The target is ribonuclease HI from Planococcaceae, or possibly one domain of it: MIEVFVDAATAGSPKVSAVGVFIRGEGHSIKHKEFVGEMDNHVAEFTALIKGLEIAAELTSEMVSIKSDSKVVVDAFEKEFIKNTLYKPLLEEAMKISRTFTYCFIKWIPDSQNRAAHELAGTALRANRKE

The starting binder is a nanobody of 121 residues: QVQLVESGGGLVQAGGSLRLSCTASGYIFGSYPMAWYRQAPGKERELVAAILSPTILYYADSVKGRFTISRDNTKNTVSLQMDSLKPEDTAVYYCNALIDDDEDDPDIPFWGQGTQVTVSS

Predicted complex (target, then binder):
């Protein structure tokens, strides 16, 4: 089983974001960080999820356990539904990738348990903010 | 506090073009998701096009290749260029913005009052 930790960091006005992905299990230890440009925090959290799923899909087709501290993302992914339909294209992309695995799970975790992904996102955000 | 004002609707012949504009007043600056929805009589409101970020755009299948969404942050304006219009595009078009106020809560939707687009055959 591969564990995938995802997080986003957002700051500024206009808002800019970065994503962090930490993957462990089945002999893997992968740290990915990426500045993703102008976007709000919820779009960035979905982007982090999609990126985590994309990386995991290159590593396995079997079991993936996703960890996120975004209640919006976790609820939407578990229910395969989001009330604000503007986010549906992002949710549908995440669901499409998730169906390539034999099993794909998501779990909400508190910030304190998501520090690796949080640090990666924060580092990418700080590295790309203008001086 | 935040108000969205649509303009550019009207009557047009099939095959014609219209450009809808939505201008935000109050504080909407930068990166909030913005979209166009439409609602025909007796039908549910449907998402037509969205800008989720400068690099993440969405179009409904029924309008791909004919409609183009764009955003001008200096004017707080989102536009929908509608080309090759069909009678099936007849609807009230609504501008929508989602404004984030807390990382744990869903975004708050703001809606314009709508602008009528009528496409005659």
């Amino acid at each position: 089983m591969i564990e995938v930790f995802v997080d986003a960091a957002t700051a500024g006005s206009p808002k800019v974001s970065a994503v962090g992905v930490f993957i462990r299990g089945e002999g893997h230890s992968i740290k990915h960080k990426e500045f993703v440009g102008e976007m709000d925090n919820h779009v960035a959290e979905f982007t982090a999820l999609i990126k985590g799923l994309e990386i995991a899909a290159e590593l396995t087709s079997e079991m993936v356990s996703i960890k996120s501290d975004s209640k919006v993302v976790v609820d939407a992914f578990e229910k395969e539904f989001i009330k604000n339909t503007l986010y549906k294209p992002l949710l549908e992309e995440a669901m499409k990738i998730s169906r390539t695995f034999t099993y794909c799970f998501i779990k909400w975790i508190p910030d304190s348990q998501n520090r690796a992904a949080h640090e990666l996102a924060g580092t990418a955000l700080r590295a790309n903010r203008k001086e | 506090q935040v108000q969205l004002v649509e303009s550019g609707g009207g009557l047009v012949q099939a095959g014609g073009s219209l450009r809808l504009s939505c201008t935000a007043s109050g504080y909407i600056f930068g990166s909030y998701p913005m979209a166009w929805y439409r609602q025909a009589p007796g039908k549910e409101r449907e998402l037509v096009a969205a800008i989720l970020s400068p690099t993440i755009l969405y179009y409904a299948d029924s309008v791909k290749g004919r409609f183009t969404i764009s955003r001008d942050n200096t004017k707080n304006t989102v536009s929908l260029q509608m080309d090759s219009l069909k009678p099936e595009d007849t609807a009230v078009y609504y501008c929508n913005a989602l404004i984030d106020d807390d990382e744990d809560d869903p975004d708050i939707p703001f809606w314009g009052q709508g602008t009528q687009v009528t496409v005659s055959s």

Residues are numbered sequentially along each chain, not by an antibody scheme. Every structure and outcome here is computed, with nothing measured in the laboratory.

The site on the target combines a hydrophobic helical patch, including V43, L86, Y87, P89 and L90, with polar residues such as K15, E38, D40, H42 and N84. At the start, binder P33, A35, L52 and L98 gather around target L86, and binder Y37, in the framework, hydrogen-bonds to target T85 and the L86 backbone. The binder's acidic CDR3 reaches toward target H42.

## Round 1: positions 32 and 34

CDR1 receives two changes, Y to S at position 32 and M to V at position 34. Their predicted effect is strongly positive, and the result becomes the parent sequence, on which further changes are made.

Binder Y32 lies against target K15, whereas serine finds no lasting partner, and position 34 only grazes target L86 before and after. Binder S31 and D107 also lose some packing. The contacts do not explain the gain, and neither change can be credited alone.

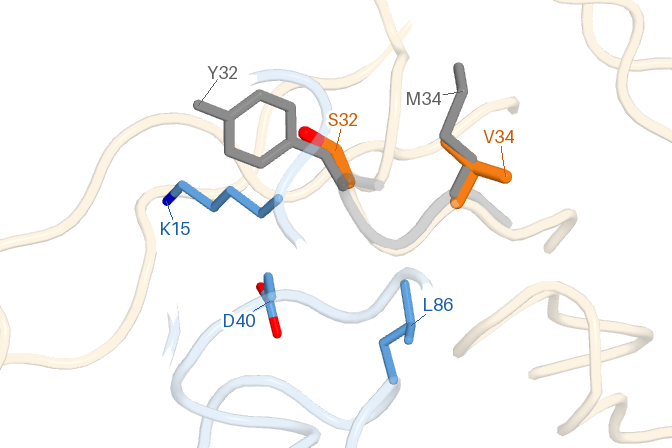
Y to S at position 32 and M to V at position 34, with old side chains gray, new ones orange, and target K15, D40 and L86 blue. Throughout, dashed lines are the polar contacts of just the one model drawn; the description keeps to bonds found in a majority of the models.

## Round 2: position 100

D to L at position 100, in CDR3, is predicted to be very harmful. The aspartate has no steady partner, and leucine comes to rest against target D40. Meanwhile, hydrogen bonds from binder S31 to the target K15 backbone and from the binder D107 backbone to target N84 disappear. A hydrophobic contact with a carboxylate is probably poor compensation, and the parent sequence stays.

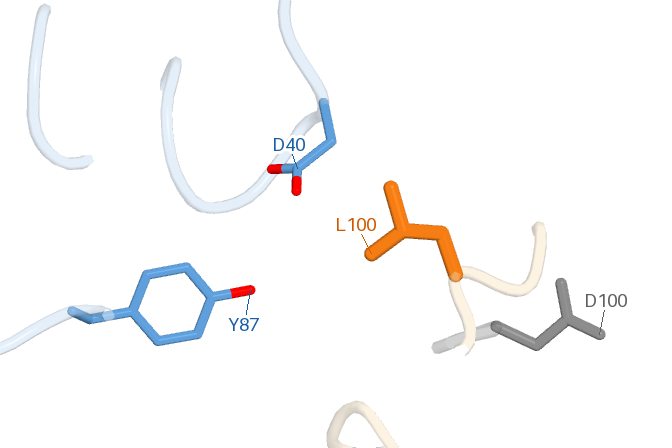
D to L at position 100, with target D40 and Y87.

## Round 3: position 101

D to T at position 101, in CDR3, is predicted to be harmless but brings no gain, so it is not kept. Aspartate brushes target H42, and threonine brushes both N41 and H42. Such marginal contact suggests that the interface depends little on this charge.

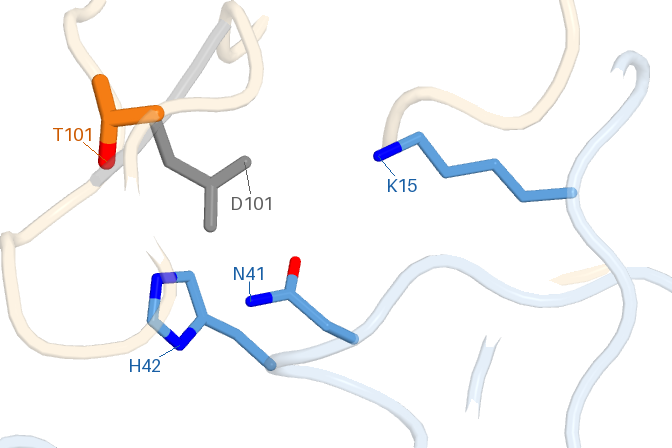
D to T at position 101, with target K15, N41 and H42.

## Round 4: positions 105 and 106

This round pairs D to I at position 105 with P to T at position 106, both in CDR3. The predicted effect is negative, and both are dropped.

Position 105 loses its backbone hydrogen bond to target H42, and position 106 no longer sits against target V72. The bond from the binder D107 backbone to target N84 also goes. Lost backbone bonds suggest an altered loop shape, for which either change could be responsible.

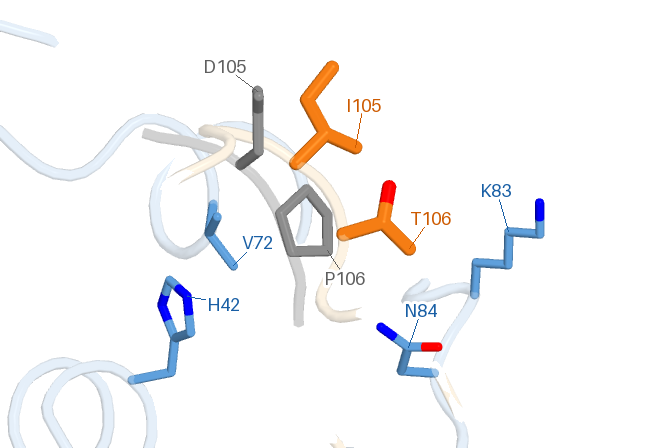
D to I at position 105 and P to T at position 106, with target H42, V72, K83 and N84.

## Round 5: positions 52 and 58

In CDR2, L to F at position 52 and Y to D at position 58 are together predicted to be very harmful, and the parent sequence stands.

Like leucine, phenylalanine meets target V43, L86 and L90, and it also reaches P89. Binder D58 still touches target P89, but offers a charge in place of an aromatic face. That mismatch may be costly, or the ring at position 52 may fit poorly; the pair cannot separate these possibilities.

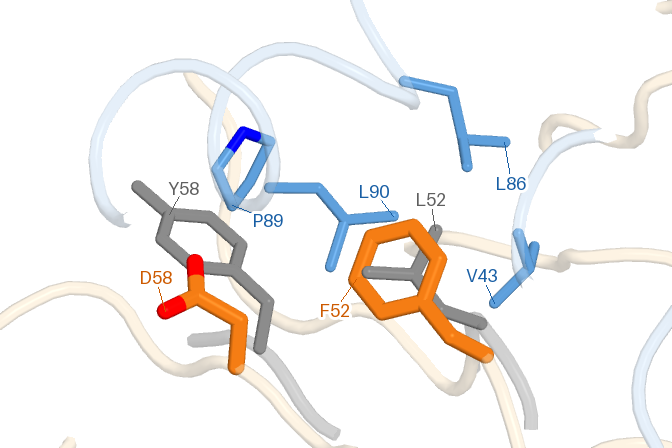
L to F at position 52 and Y to D at position 58, with target V43, L86, P89 and L90.

## Round 6: position 105

For D to P at position 105, the predicted effect is negative, so aspartate stays. As in round 4, the binder backbone loses its hydrogen bonds to target H42 and N84, and a new salt bridge from binder D102 to target K15 does not make up the difference. Both proline and isoleucine restrict a backbone, so the loop may need a shape that aspartate adopts more easily.

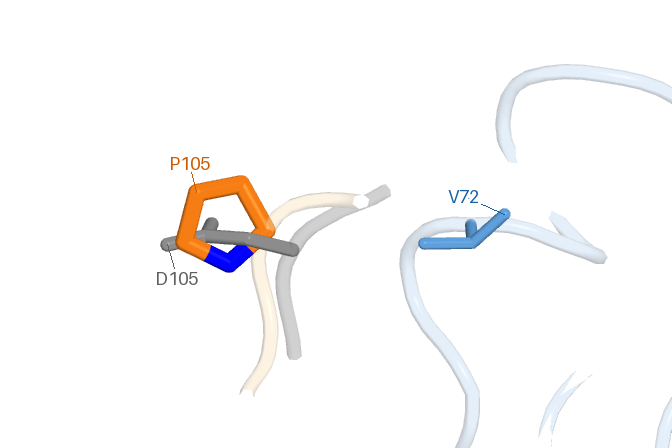
D to P at position 105, with target V72.

## Round 7: position 58

Y to F at position 58 is predicted to be harmful and is set aside. Either ring rests on target P89, and binder D107 even gains packing against target H42, so the contacts leave the loss unexplained. Since the residues differ only by a hydroxyl, that group seems to matter.

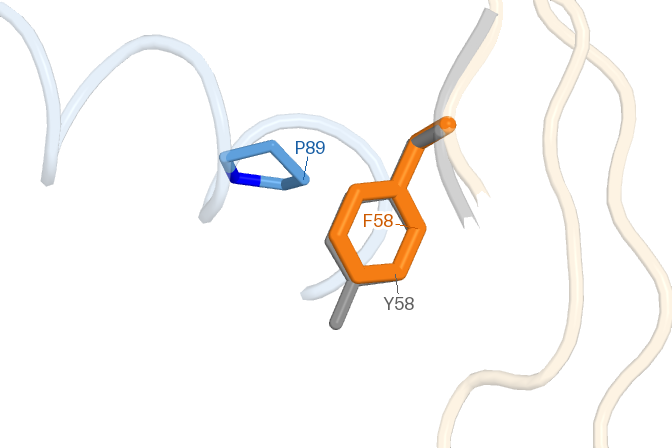
Y to F at position 58, with target P89.

## Round 8: position 101

The predicted effect of D to L at position 101 is neutral, and the parent sequence is retained. Leucine gives up a faint contact with target H42 and settles on nothing else. With acidic, polar and hydrophobic residues all faring alike, this side chain appears peripheral.

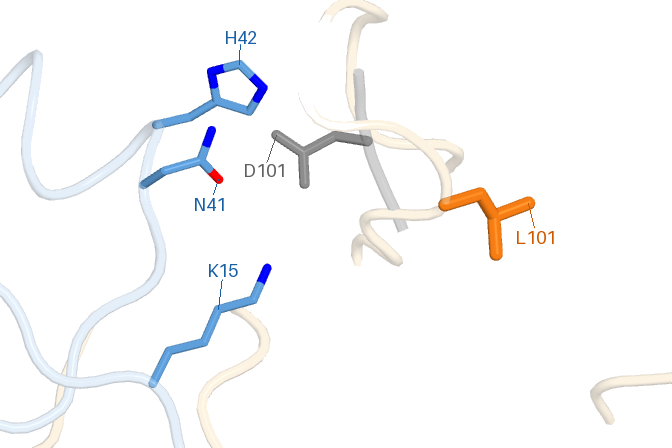
D to L at position 101, with target K15, N41 and H42.

## Round 9: positions 31 and 96

S to T at position 31, in CDR1, accompanies N to L at position 96, in CDR3. The pair is predicted to be harmful and is not kept.

Binder S31 hydrogen-bonds to the target K15 backbone, while threonine instead leans on target P14 and E38. Position 96 only skims target L86 in either form, but binder A35 and A50 lose their packing against that leucine. The missing bond and looser packing are both plausible causes, and neither change is isolated.

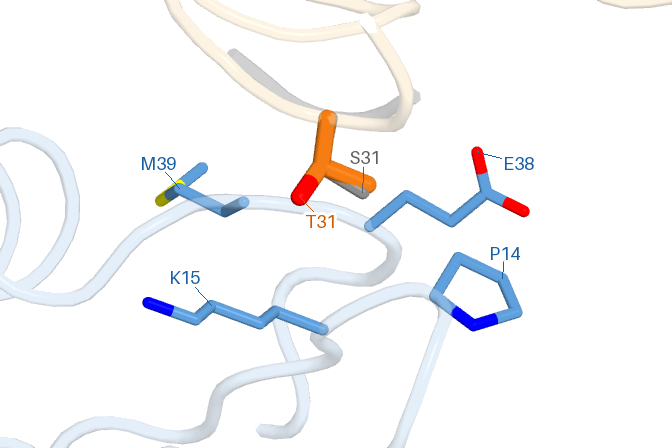
S to T at position 31, with target P14, K15, E38 and M39.

## Round 10: position 52

L to Y at position 52, in CDR2, is predicted to be helpful and enters the parent sequence.

Tyrosine preserves the packing against target V43, L86 and L90 and adds a hydrogen bond to the L86 backbone. Nearby, binder P33 trades target D40 for the more compatible V43, and binder S31 again lies against target K15 and M39. The likely advantage is that tyrosine can cover a hydrophobic surface while satisfying a polar backbone group beside it. Phenylalanine lacks the hydroxyl for this, although its result in round 5 is entangled with a second change.

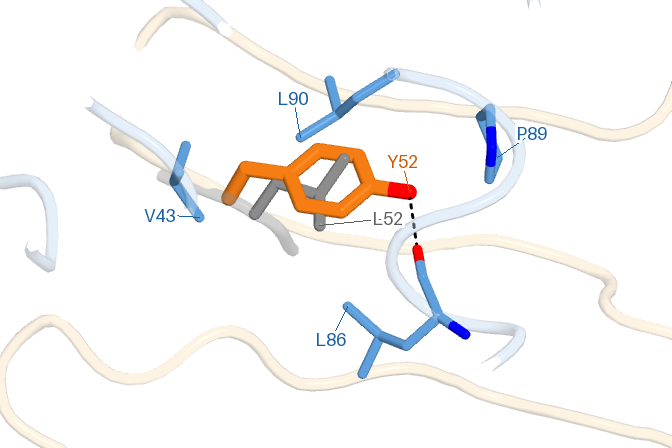
L to Y at position 52, with target V43, L86, P89 and L90.

## Round 11: position 34

In CDR1, V to I at position 34 is predicted to be harmless, with no advantage, and valine remains. Both residues make only glancing contact with target L86, so the extra carbon seems to offer the interface little.

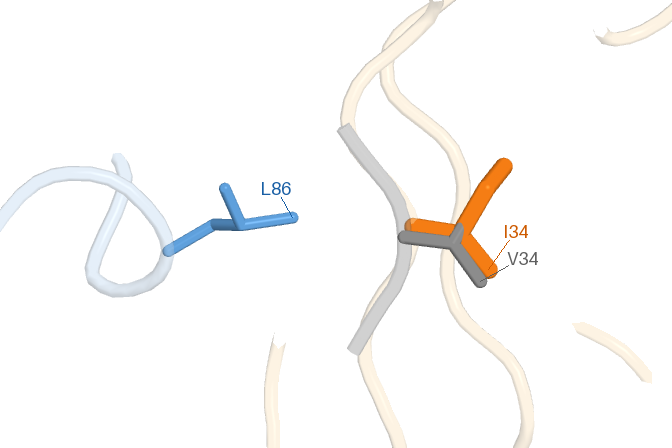
V to I at position 34, with target L86.

## Round 12: positions 100 and 109

CDR3 takes D to L at position 100 together with P to D at position 109. The predicted effect is negative, and neither is carried forward.

In the current parent sequence, binder D100 forms a salt bridge with target K15. Leucine exchanges this for packing against target H42, N84 and Y87 and a backbone hydrogen bond to H42, while binder D107 loses its hydrogen bond to target Y87. Position 109 has no steady partner either way. New contacts thus need not improve a design, though the blame here cannot be divided between the changes.

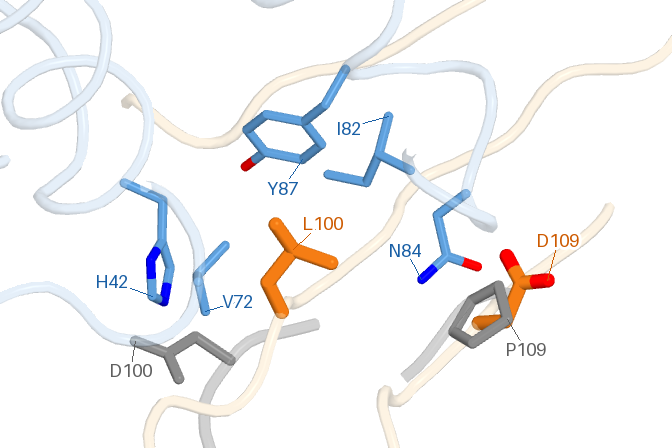
D to L at position 100 and P to D at position 109, with the old binder laid onto the new pose and target H42, V72, I82, N84 and Y87 drawn.

## Round 13: position 52

Y to W at position 52 has a strongly negative predicted effect, so tyrosine stays. The variant cannot be placed on the target with confidence, which leaves its contacts unknown. Tryptophan is bulkier and lacks the hydroxyl, so it may be unable to reproduce tyrosine's fit and hydrogen bond at target L86.

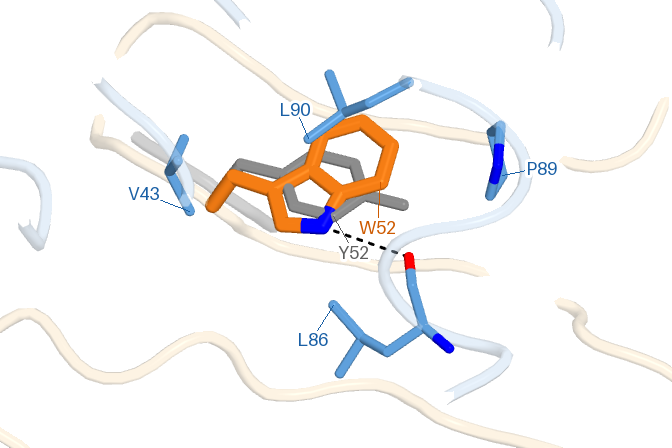
Y to W at position 52, with target V43, L86, P89 and L90.

## Round 14: positions 98 and 108

Together, L to V at position 98 and I to T at position 108, both in CDR3, are predicted to be harmless, but they do not displace the parent sequence. Binder L98 fits against target N84, L86 and Y87, which the shorter valine scarcely reaches. Position 108 has no lasting contact in either form. Looser packing at position 98 therefore seems tolerable, at least in this pairing.

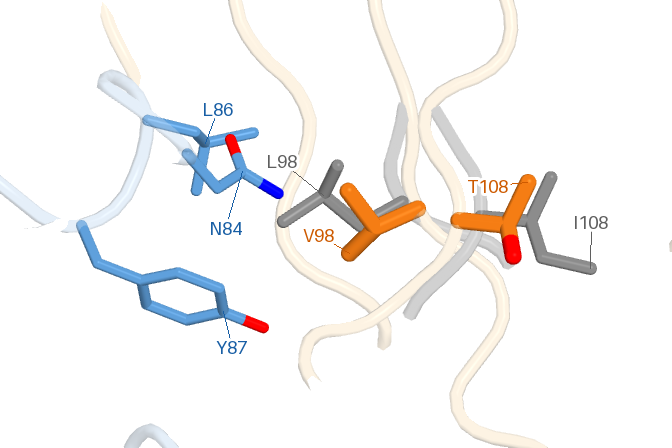
L to V at position 98 and I to T at position 108, with target N84, L86 and Y87.

## Round 15: position 30

With G to N at position 30, in CDR1, the predicted effect is neutral, and glycine is kept. Asparagine turns a light touch on target P14 into packing. Binder P33 also regains target D40, and the binder D105 backbone bonds to target H42, yet these additions bring no clear benefit.

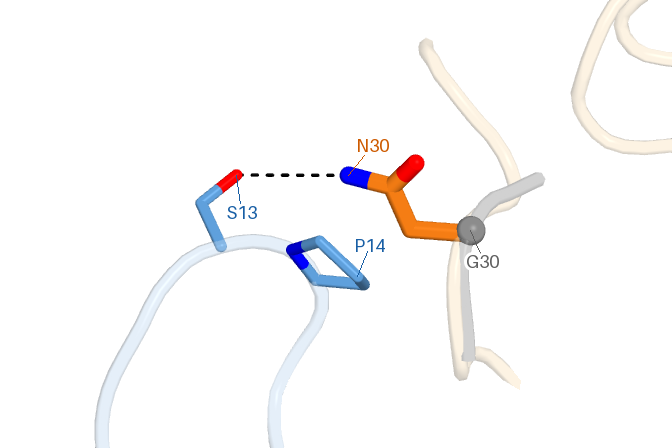
G to N at position 30, with target S13 and P14.

## Round 16: position 109

On its own, P to D at position 109 is predicted to be harmful, and proline stays. Neither residue holds a contact with the target, but binder P33 shifts from target V43 back to D40. The effect is presumably indirect: proline may brace CDR3, or another negative charge may unsettle an already acidic loop. This change could also account for some of the loss in round 12.

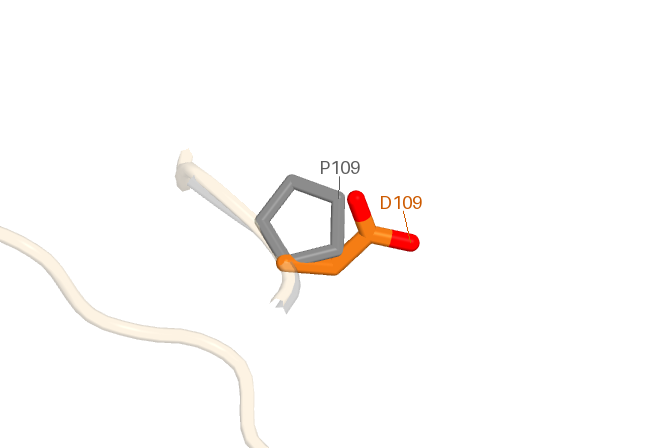
P to D at position 109, with no target residue near enough to draw.

## Round 17: position 107

D to E at position 107, in CDR3, is predicted to be harmless without being an improvement, so it is not adopted. Both acids hydrogen-bond to target Y87 and sit near the like charge of target D40. The longer glutamate adds packing against target H42 and Y87 but apparently does much the same job.

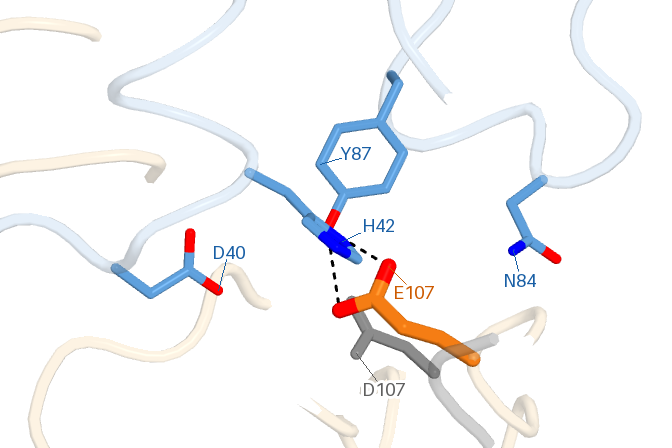
D to E at position 107, with target D40, H42, N84 and Y87.

## The resulting design

The best design carries Y to S at position 32, M to V at position 34 and L to Y at position 52, and its predicted improvement over the start is large.

Its sequence is: QVQLVESGGGLVQAGGSLRLSCTASGYIFGSSPVAWYRQAPGKERELVAAIYSPTILYYADSVKGRFTISRDNTKNTVSLQMDSLKPEDTAVYYCNALIDDDEDDPDIPFWGQGTQVTVSS

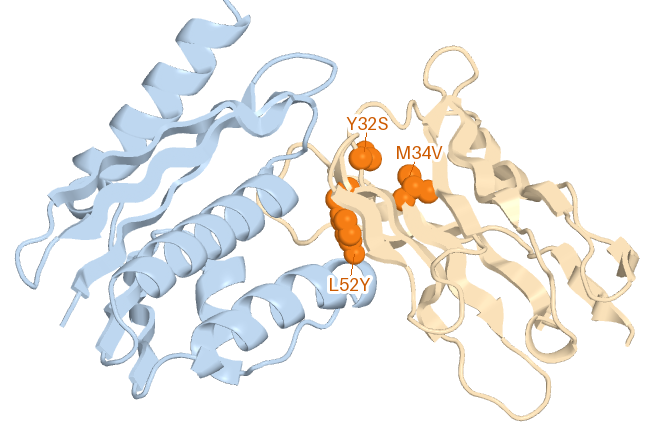
The whole final complex, with the target pale blue, the binder pale orange and the side chains that differ from the start as orange spheres.

The interface is confidently modelled and centres on target L86 and its hydrophobic neighbours. Binder P33, A35, Y52 and L98 surround that leucine, binder Y37 and Y52 hydrogen-bond to its backbone, and binder L47 and Y58 cover target P89. Binder S53 and P54 meet target M39 and E38. Several of these positions are never varied, so their roles rest on the modelled structure alone.

The predictions favor tyrosine at binder position 52, where it combines packing with a hydrogen bond, and tyrosine over phenylalanine at position 58. They favor binder S32 and V34 as a pair, for reasons the contacts do not reveal. At the polar edge, they favor keeping binder S31 and D100 toward target K15, and accept either acid at position 107 toward target Y87. Binder positions 30 and 101 tolerate the replacements tried.

The predictions argue against tryptophan at binder position 52, leucine at 100, proline at 105 and aspartate at 109, and against F52 paired with D58. Across this site, they favor packing that preserves the surrounding hydrogen bonds over packing gained at their expense.